# Designing a nanobody against the helical surface of a PadR domain

A helical surface that mixes acidic and greasy side chains poses a chemical problem. A binder has to cover the nonpolar groups without stripping water from the neighbouring charges and leaving them unpaired. The target here was the PadR C-terminal domain-containing transcription regulator from Latilactobacillus sakei, possibly just one domain of that protein, and the binder was a 118-residue nanobody. All structures and binding outcomes described here were computed, not measured.

Target sequence: MYVIALFNQEQATSLLQDRRHHYQKTQKQYQHKMQEYDAITDSIEKQKNLGRYLILKRRLMVCATELEWCDWAQDILTLNQNK

Starting nanobody: QVQLQESGGGLVQAGGSLRLSCAASAALSSFSAMGWYRQAPGKERAAAAAAYVPLPNIAADSVKGRFTISRDNAKNTVYLQMNSLKPEDTAVYYCAARARGSSSFDYWGQGTQVTVSS

Predicted starting complex, target first:
Amino acid sequence: MYVIALFNQEQATSLLQDRRHHYQKTQKQYQHKMQEYDAITDSIEKQKNLGRYLILKRRLMVCATELEWCDWAQDILTLNQNK
Amino acid sequence: QVQLQESGGGLVQAGGSLRLSCAASAALSSFSAMGWYRQAPGKERAAAAAAYVPLPNIAADSVKGRFTISRDNAKNTVYLQMNSLKPEDTAVYYCAARARGSSSFDYWGQGTQVTVSS
């Protein structure tokens, strides 16, 4: 969801906050699922779950990037507000 | 516990230059953002510039083209190069950092005074 250039600052801040909330919540869910994978001690069972690990790892990398982008964009929006 | 230590402040005439340094006790890769805030007498503390990786650095309109923020990862240090200084730039300058995973700048230095005389 792209927002900044087409909205006023209040609307853009609200959309960034909603986006950040979404990815923070999603990140927590994927972190929990990754902990379940990490808890597998049987090597054969861990091998069977390798595909899930790859997908979860990619999703966690996306979440981290999205959260940092939201914070950077918010920093831009607030940068000159103390006029 | 992360510590930030500023240096390089002082007294300078208008039109002059200063370089501020901020040494961090942790690798810079542990931060999603590092930046410089300033507080002039009687005013609220405000962001001057901030650095990100890989996202672009930002700077307040009042300092664009005059201040440049940079990093030296090997020394765990962030710099603020301040050129064409004006009396309006007189303030205490604070280094601040946001850890990866945090939503706010939680680490702050003690501040260094910059005074620009006319």

Residues are numbered sequentially along each chain, not by an antibody scheme. Substitutions were always in the binder, each time made on the best design so far.

At the start, the binder's CDR2 loop lay against a helix of the target, with Y52, L55, P56 and I58 together covering the target's W69, W72, D75, I76 and L79. From CDR3, R98 and R100 formed salt bridges with the target's D75 and E68. S32 in CDR1 also touched that glutamate, while the framework residues A60 and D61 met the target's L79 and N80.

## The CDR2 and CDR3 loops

The first design changed P to N at position 54 and D to G at position 106. Neither original residue had a steady contact with the target. Within the binder, these changes increased the predicted affinity, and both were carried forward. The new residues made no steady contact either, and the binder's D61 lost its hold on the target's N80, so the contacts did not explain the gain. Altered loop flexibility was one possibility.

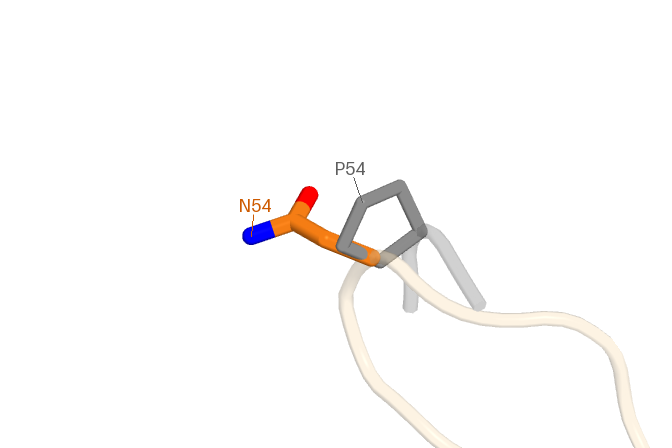
P to N at position 54, with the old side chain gray and the new one orange; target residues, blue in these close-ups, are too distant to be drawn here. Throughout, dashed lines are the polar contacts of just the one model drawn; only those that persist from model to model count as bonds in the text.

Next came P to K at position 56 and S to L at position 103. The proline had rested against the target's W72 and hydrogen-bonded to it through the backbone, while the serine had come to touch the target's R20. The prediction was that, should both be made, recognition would deteriorate sharply. No reliable arrangement of the complex emerged. Losing a rigid ring beside the tryptophan was a plausible cause, but the two substitutions could not be separated.

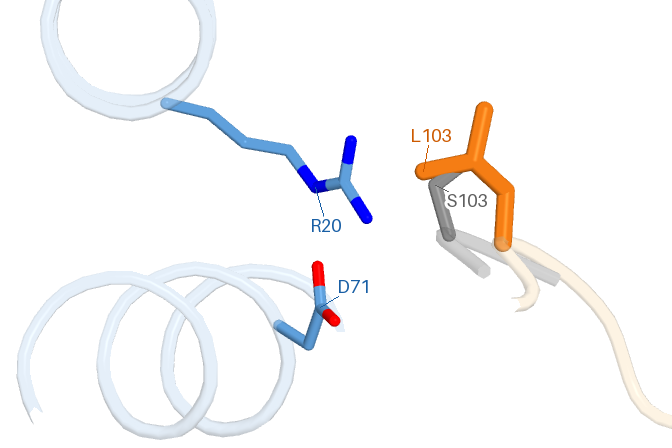
S to L at position 103, shown with the target's R20 and D71.

Another design combined L to V at position 55 with R to K at position 98. The leucine had covered the target's W69 and W72, and the arginine had paired with its D75. Following these substitutions, predicted binding was greatly reduced, and the nanobody could not be placed with confidence. Both kept the chemical class but shortened the reach, which might have mattered at either position.

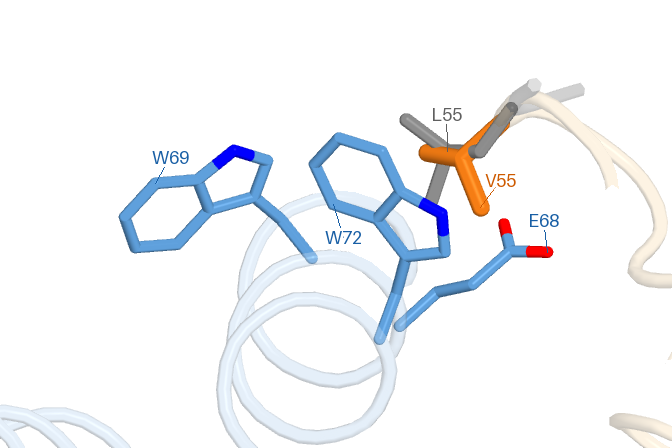
L to V at position 55, shown with the target's E68, W69 and W72.

R to H at position 98 altered only the residue that formed the salt bridge with the target's D75. This change greatly decreased the predicted affinity and left no dependable model of the complex. Histidine is shorter than arginine and mostly uncharged at neutral pH, so it was probably a poor partner for the carboxylate.

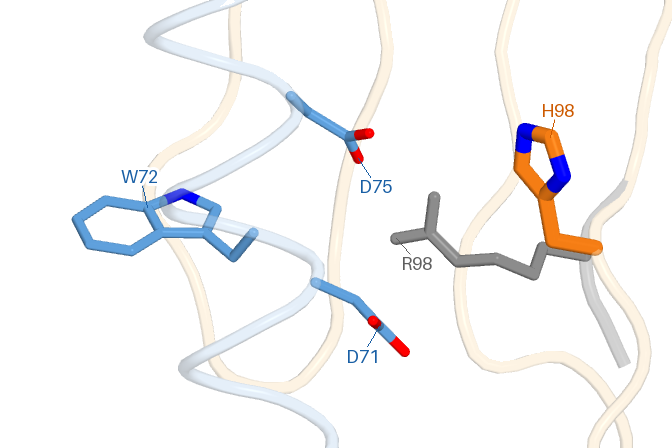
R to H at position 98, laid onto the earlier design's pose, with the target's D71, W72 and D75.

The next design changed V to L at position 53 and F to W at position 105. The valine had no steady target contact, and the phenylalanine only grazed the target's D75. With both made, recognition was expected to improve, and this became the best design so far. L53 still made no steady contact and W105 still only grazed D75, but the binder's N54 gained a hydrogen bond to the target's E68. The larger side chains may have repositioned the loops, though neither could be credited alone.

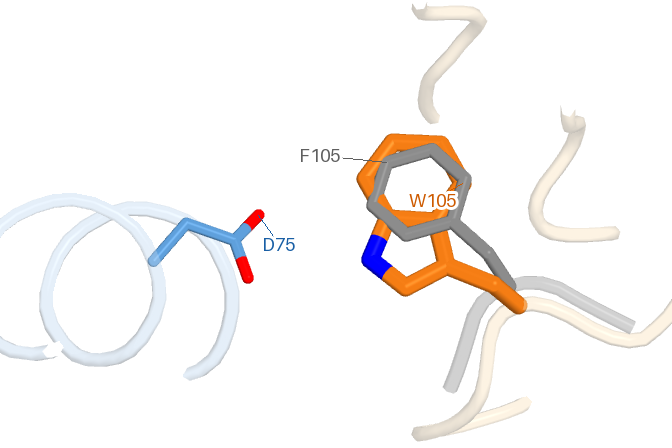
F to W at position 105, shown with the target's D75.

## Around the target's D75 and R20

Y to S at position 52 replaced a residue that lay against the target's W72 and D75 and hydrogen-bonded to the latter. Following this substitution, modelled binding fell steeply. The complex had no trustworthy structure. Serine retained a hydroxyl, but presumably lacked both the length to bring it to the aspartate and a ring to cover the tryptophan.

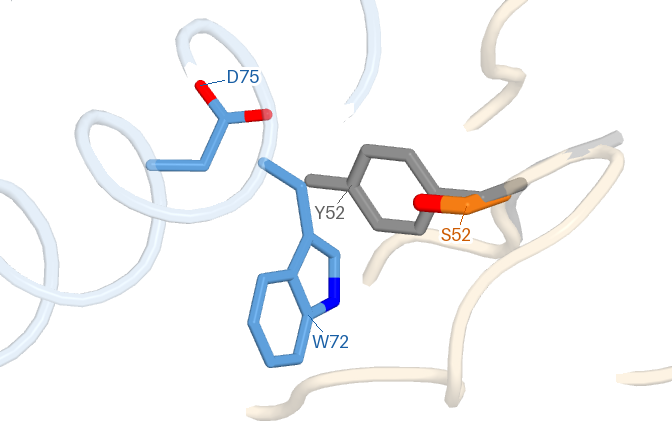
Y to S at position 52, shown with the target's W72 and D75.

S to Q at position 103 changed the serine that touched the target's R20. This left the predicted affinity about the same, and the substitution was not kept. Glutamine touched R20 as serine had, suggesting that this position had room for a longer neutral polar group but gained little from it.

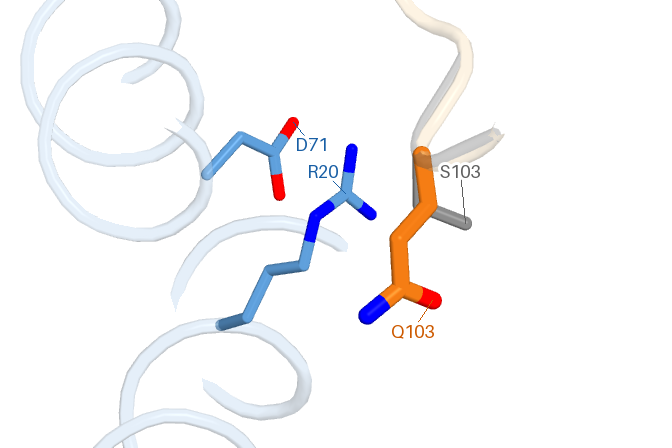
S to Q at position 103, shown with the target's R20 and D71.

R to H at position 98 was then made in the background containing L53 and W105, where the arginine still paired with the target's D75. Recognition was predicted to deteriorate severely. This time a structure was available: the histidine merely brushed the target's D71, the salt bridge was gone, and the binder's S103 had left the target's R20. The arginine thus appeared to help hold CDR3 in place as well as supplying charge.

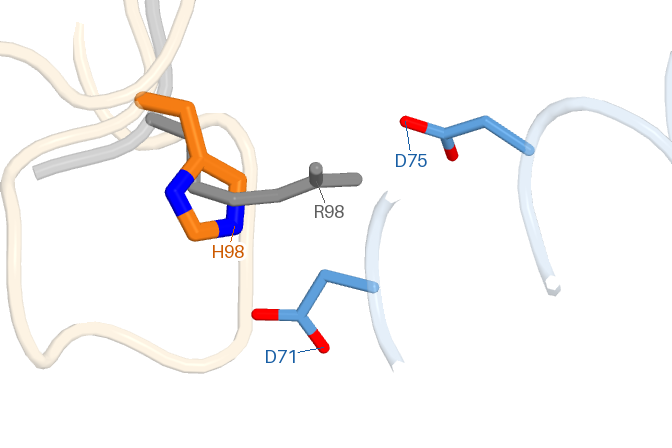
R to H at position 98, shown with the target's D71 and D75.

## Around the target's E68, W69 and W72

One design paired L to G at position 55 with N to D at position 57. The leucine by now touched the target's E68 as well as W69 and W72, whereas the asparagine had no steady contact. Following the two substitutions, predicted binding was reduced. Neither new residue engaged the target steadily. Uncovering the tryptophans was the likelier cost, although an added negative charge facing an acidic helix could have contributed.

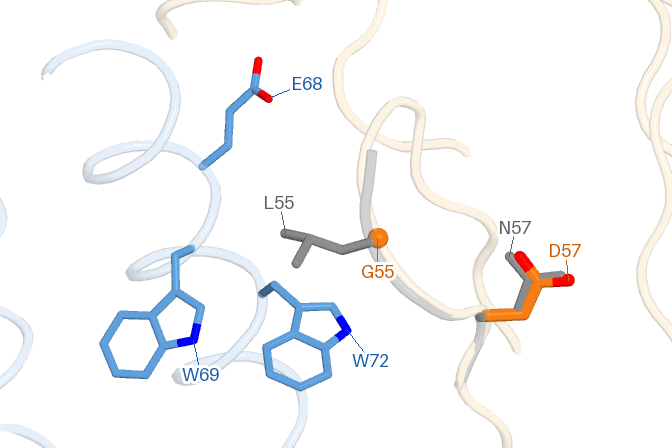
L to G at position 55 and N to D at position 57, shown with the target's E68, W69 and W72.

L to F at position 55 changed only the leucine lying against the target's E68, W69 and W72. This increased the computed affinity, and the design became the best so far. Phenylalanine touched the same target residues, while a backbone hydrogen bond from the binder's S102 to the target's R20 disappeared. A broad, flat ring probably fitted the tryptophans better than a branched aliphatic chain had.

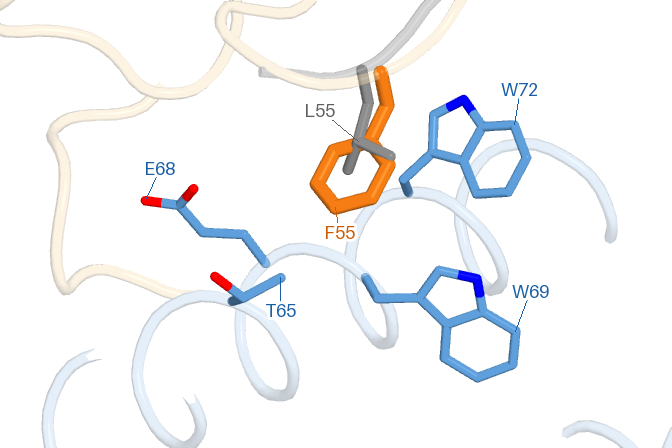
L to F at position 55, shown with the target's T65, E68, W69 and W72.

S to Y at position 32 replaced the small CDR1 residue that touched the target's E68. Should this be made, the modelling indicated, recognition would deteriorate greatly. Tyrosine contacted the target's E68 and D71 and hydrogen-bonded to the backbone of E68 and W72. However, the binder's N54 lost its hydrogen bond to E68, and its D61, which had regained the target's N80, lost its hydrogen bonds there. The bulky ring seemed to win local contacts by shifting the rest of the binder.

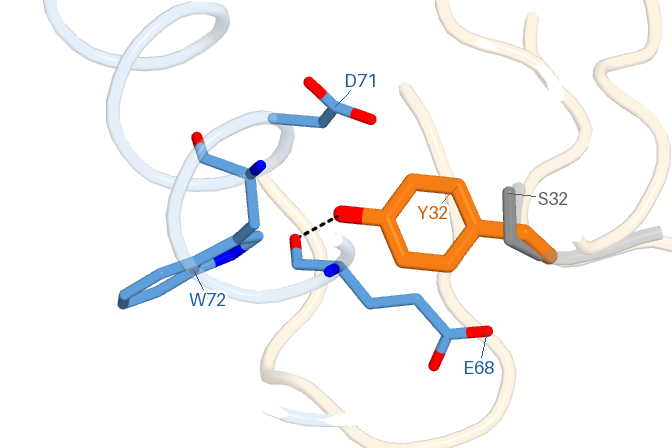
S to Y at position 32, shown with the target's E68, D71 and W72.

## Along the helix, from T65 to L79

I to T at position 58 was combined with R to Q at position 98. The isoleucine had lain across the target's D75, I76 and L79, and the arginine had paired with D75. Afterwards, predicted binding was much weaker, with no convincing placement of the nanobody. Threonine offered less nonpolar surface and glutamine no charge. Since the loss of R98 might have sufficed, this said little about position 58.

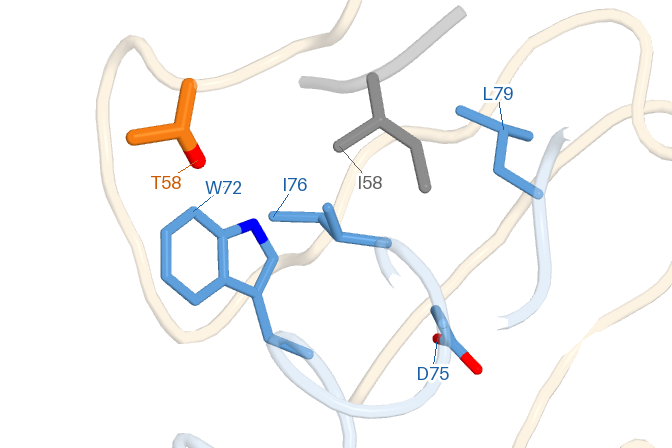
I to T at position 58, laid onto the earlier design's pose, with the target's W72, D75, I76 and L79.

The next design changed F to P at position 55 and W to F at position 105. F55 had covered the target's E68, W69 and W72, while W105 lightly touched its D75. These changes greatly decreased the predicted affinity, and no reliable complex was obtained. Phenylalanine at 105 had been tolerated earlier, so suspicion fell on the proline, which removed the aromatic ring and constrained the backbone directly before P56.

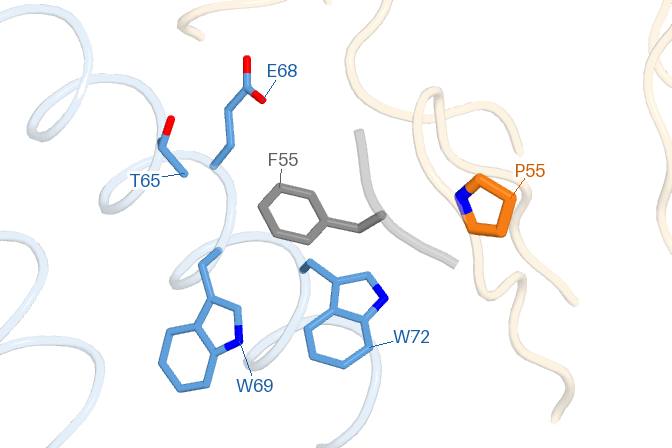
F to P at position 55, shown with the target's T65, E68, W69 and W72.

R to Y at position 98 and W to Y at position 105 both altered neighbours of the target's D75, the first salt-bridged to it and the second only just in contact. With both made, recognition was expected to deteriorate drastically. How the nanobody would sit remained unresolved. Tyrosine can donate a hydrogen bond but cannot balance the aspartate's charge, which pointed to position 98 without clearing position 105.

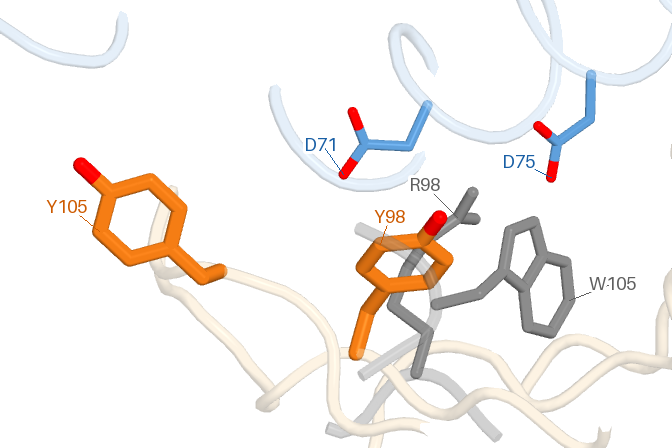
R to Y at position 98 and W to Y at position 105, shown with the target's D71 and D75.

Y to D at position 52 came together with A to S at position 59. The tyrosine had engaged the target's W72 and D75, and the alanine had skimmed its L79. Following these substitutions, computed binding was greatly reduced, and no credible structure resulted. The aspartate was the likelier cause, since it removed the ring and brought a negative charge near the target's own.

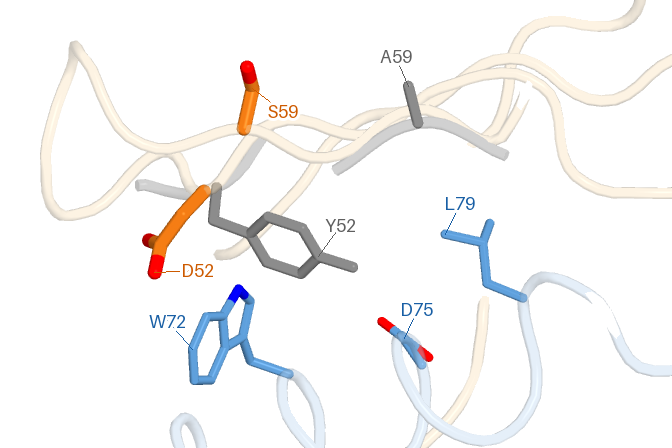
Y to D at position 52 and A to S at position 59, laid onto the earlier design's pose, with the target's W72, D75 and L79.

Another design changed P to L at position 56 and S to D at position 103, residues that touched the target's W72 and R20, respectively. The pair decreased the predicted affinity. L56 kept the backbone hydrogen bond to W72 but no longer nestled against it, and D103 touched R20 without forming a salt bridge. Proline's compact ring may have suited the tryptophan better, though the aspartate could have shared the blame.

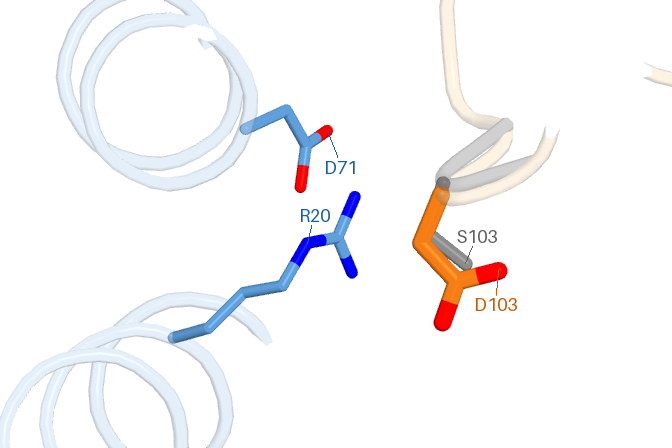
S to D at position 103, shown with the target's R20 and D71.

F to Y at position 55 added a hydroxyl to the ring covering the target's E68, W69 and W72. Should this be made, recognition was predicted to deteriorate. Tyrosine kept those contacts and hydrogen-bonded to the backbone of the target's T65, but the binder's N54 lost its bond to E68. The new bond apparently did not repay that loss and the cost of taking a hydroxyl out of water.

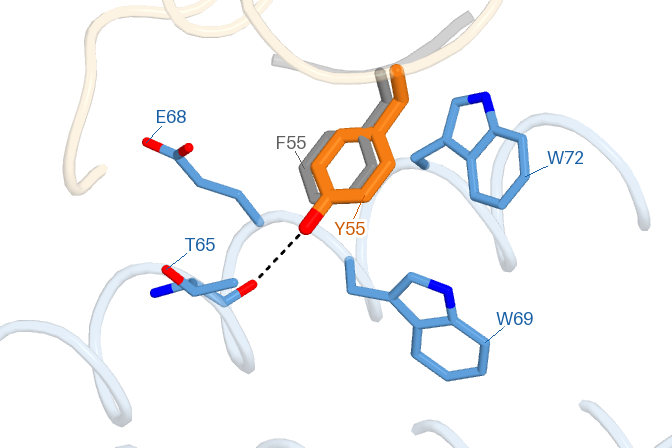
F to Y at position 55, shown with the target's T65, E68, W69 and W72.

Y to K at position 52 put a positive charge in place of the ring that touched the target's W72 and hydrogen-bonded to its D75. Following this substitution, predicted binding was sharply reduced, and the model found no dependable binding arrangement. Although lysine could in principle pair with the aspartate, its flexible chain probably could not stand in for a ring against the tryptophan.

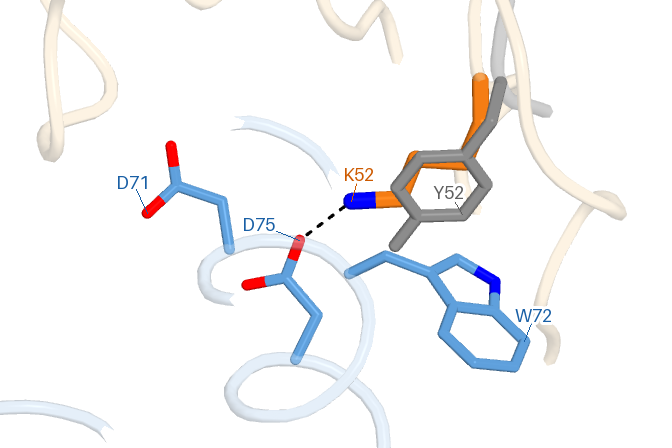
Y to K at position 52, shown with the target's D71, W72 and D75.

## What this target wants from a binder

The best design overall carried L53, N54, F55, W105 and G106. It was predicted to bind far better than the starting nanobody, although its modelled interface was only moderately certain.

Final nanobody: QVQLQESGGGLVQAGGSLRLSCAASAALSSFSAMGWYRQAPGKERAAAAAAYLNFPNIAADSVKGRFTISRDNAKNTVYLQMNSLKPEDTAVYYCAARARGSSSWGYWGQGTQVTVSS

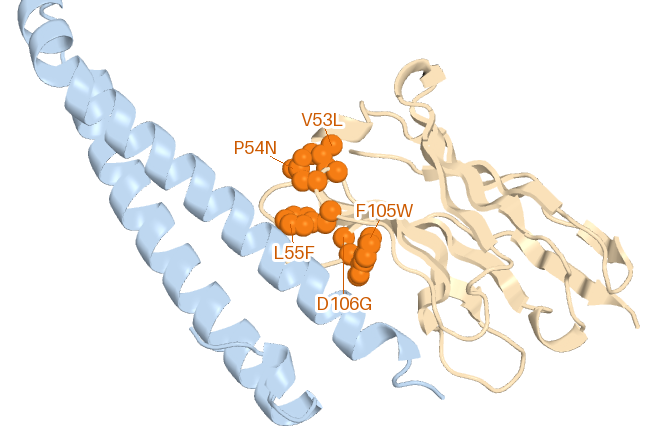
The final complex, with the target pale blue, the binder pale orange and the side chains that differ from the start as orange spheres.

The predictions favored nonpolar cover for the target's tryptophans, with polar partners for the acids beside them. In CDR2, this meant phenylalanine at position 55 against W69 and W72, and tyrosine at 52 to serve both W72 and D75. P56 and I58 completed the cover from W72 to L79, though they were only ever changed alongside other residues.

In CDR3, the predictions favored arginine at 98 for the target's D75. Every design that replaced it fared far worse, although only histidine was tested alone. The binder's N54 and R100 met the target's E68, and its D61 met N80, but their individual worth was not isolated. Position 103, beside the target's R20, accepted serine or glutamine.

The changes to avoid, by these predictions, were replacing R98, trading Y52 for a small or charged residue, putting a bulky tyrosine at position 32, and adding a hydroxyl to F55 or shrinking it. A new hydrogen bond was not favored when it came at the expense of existing ones.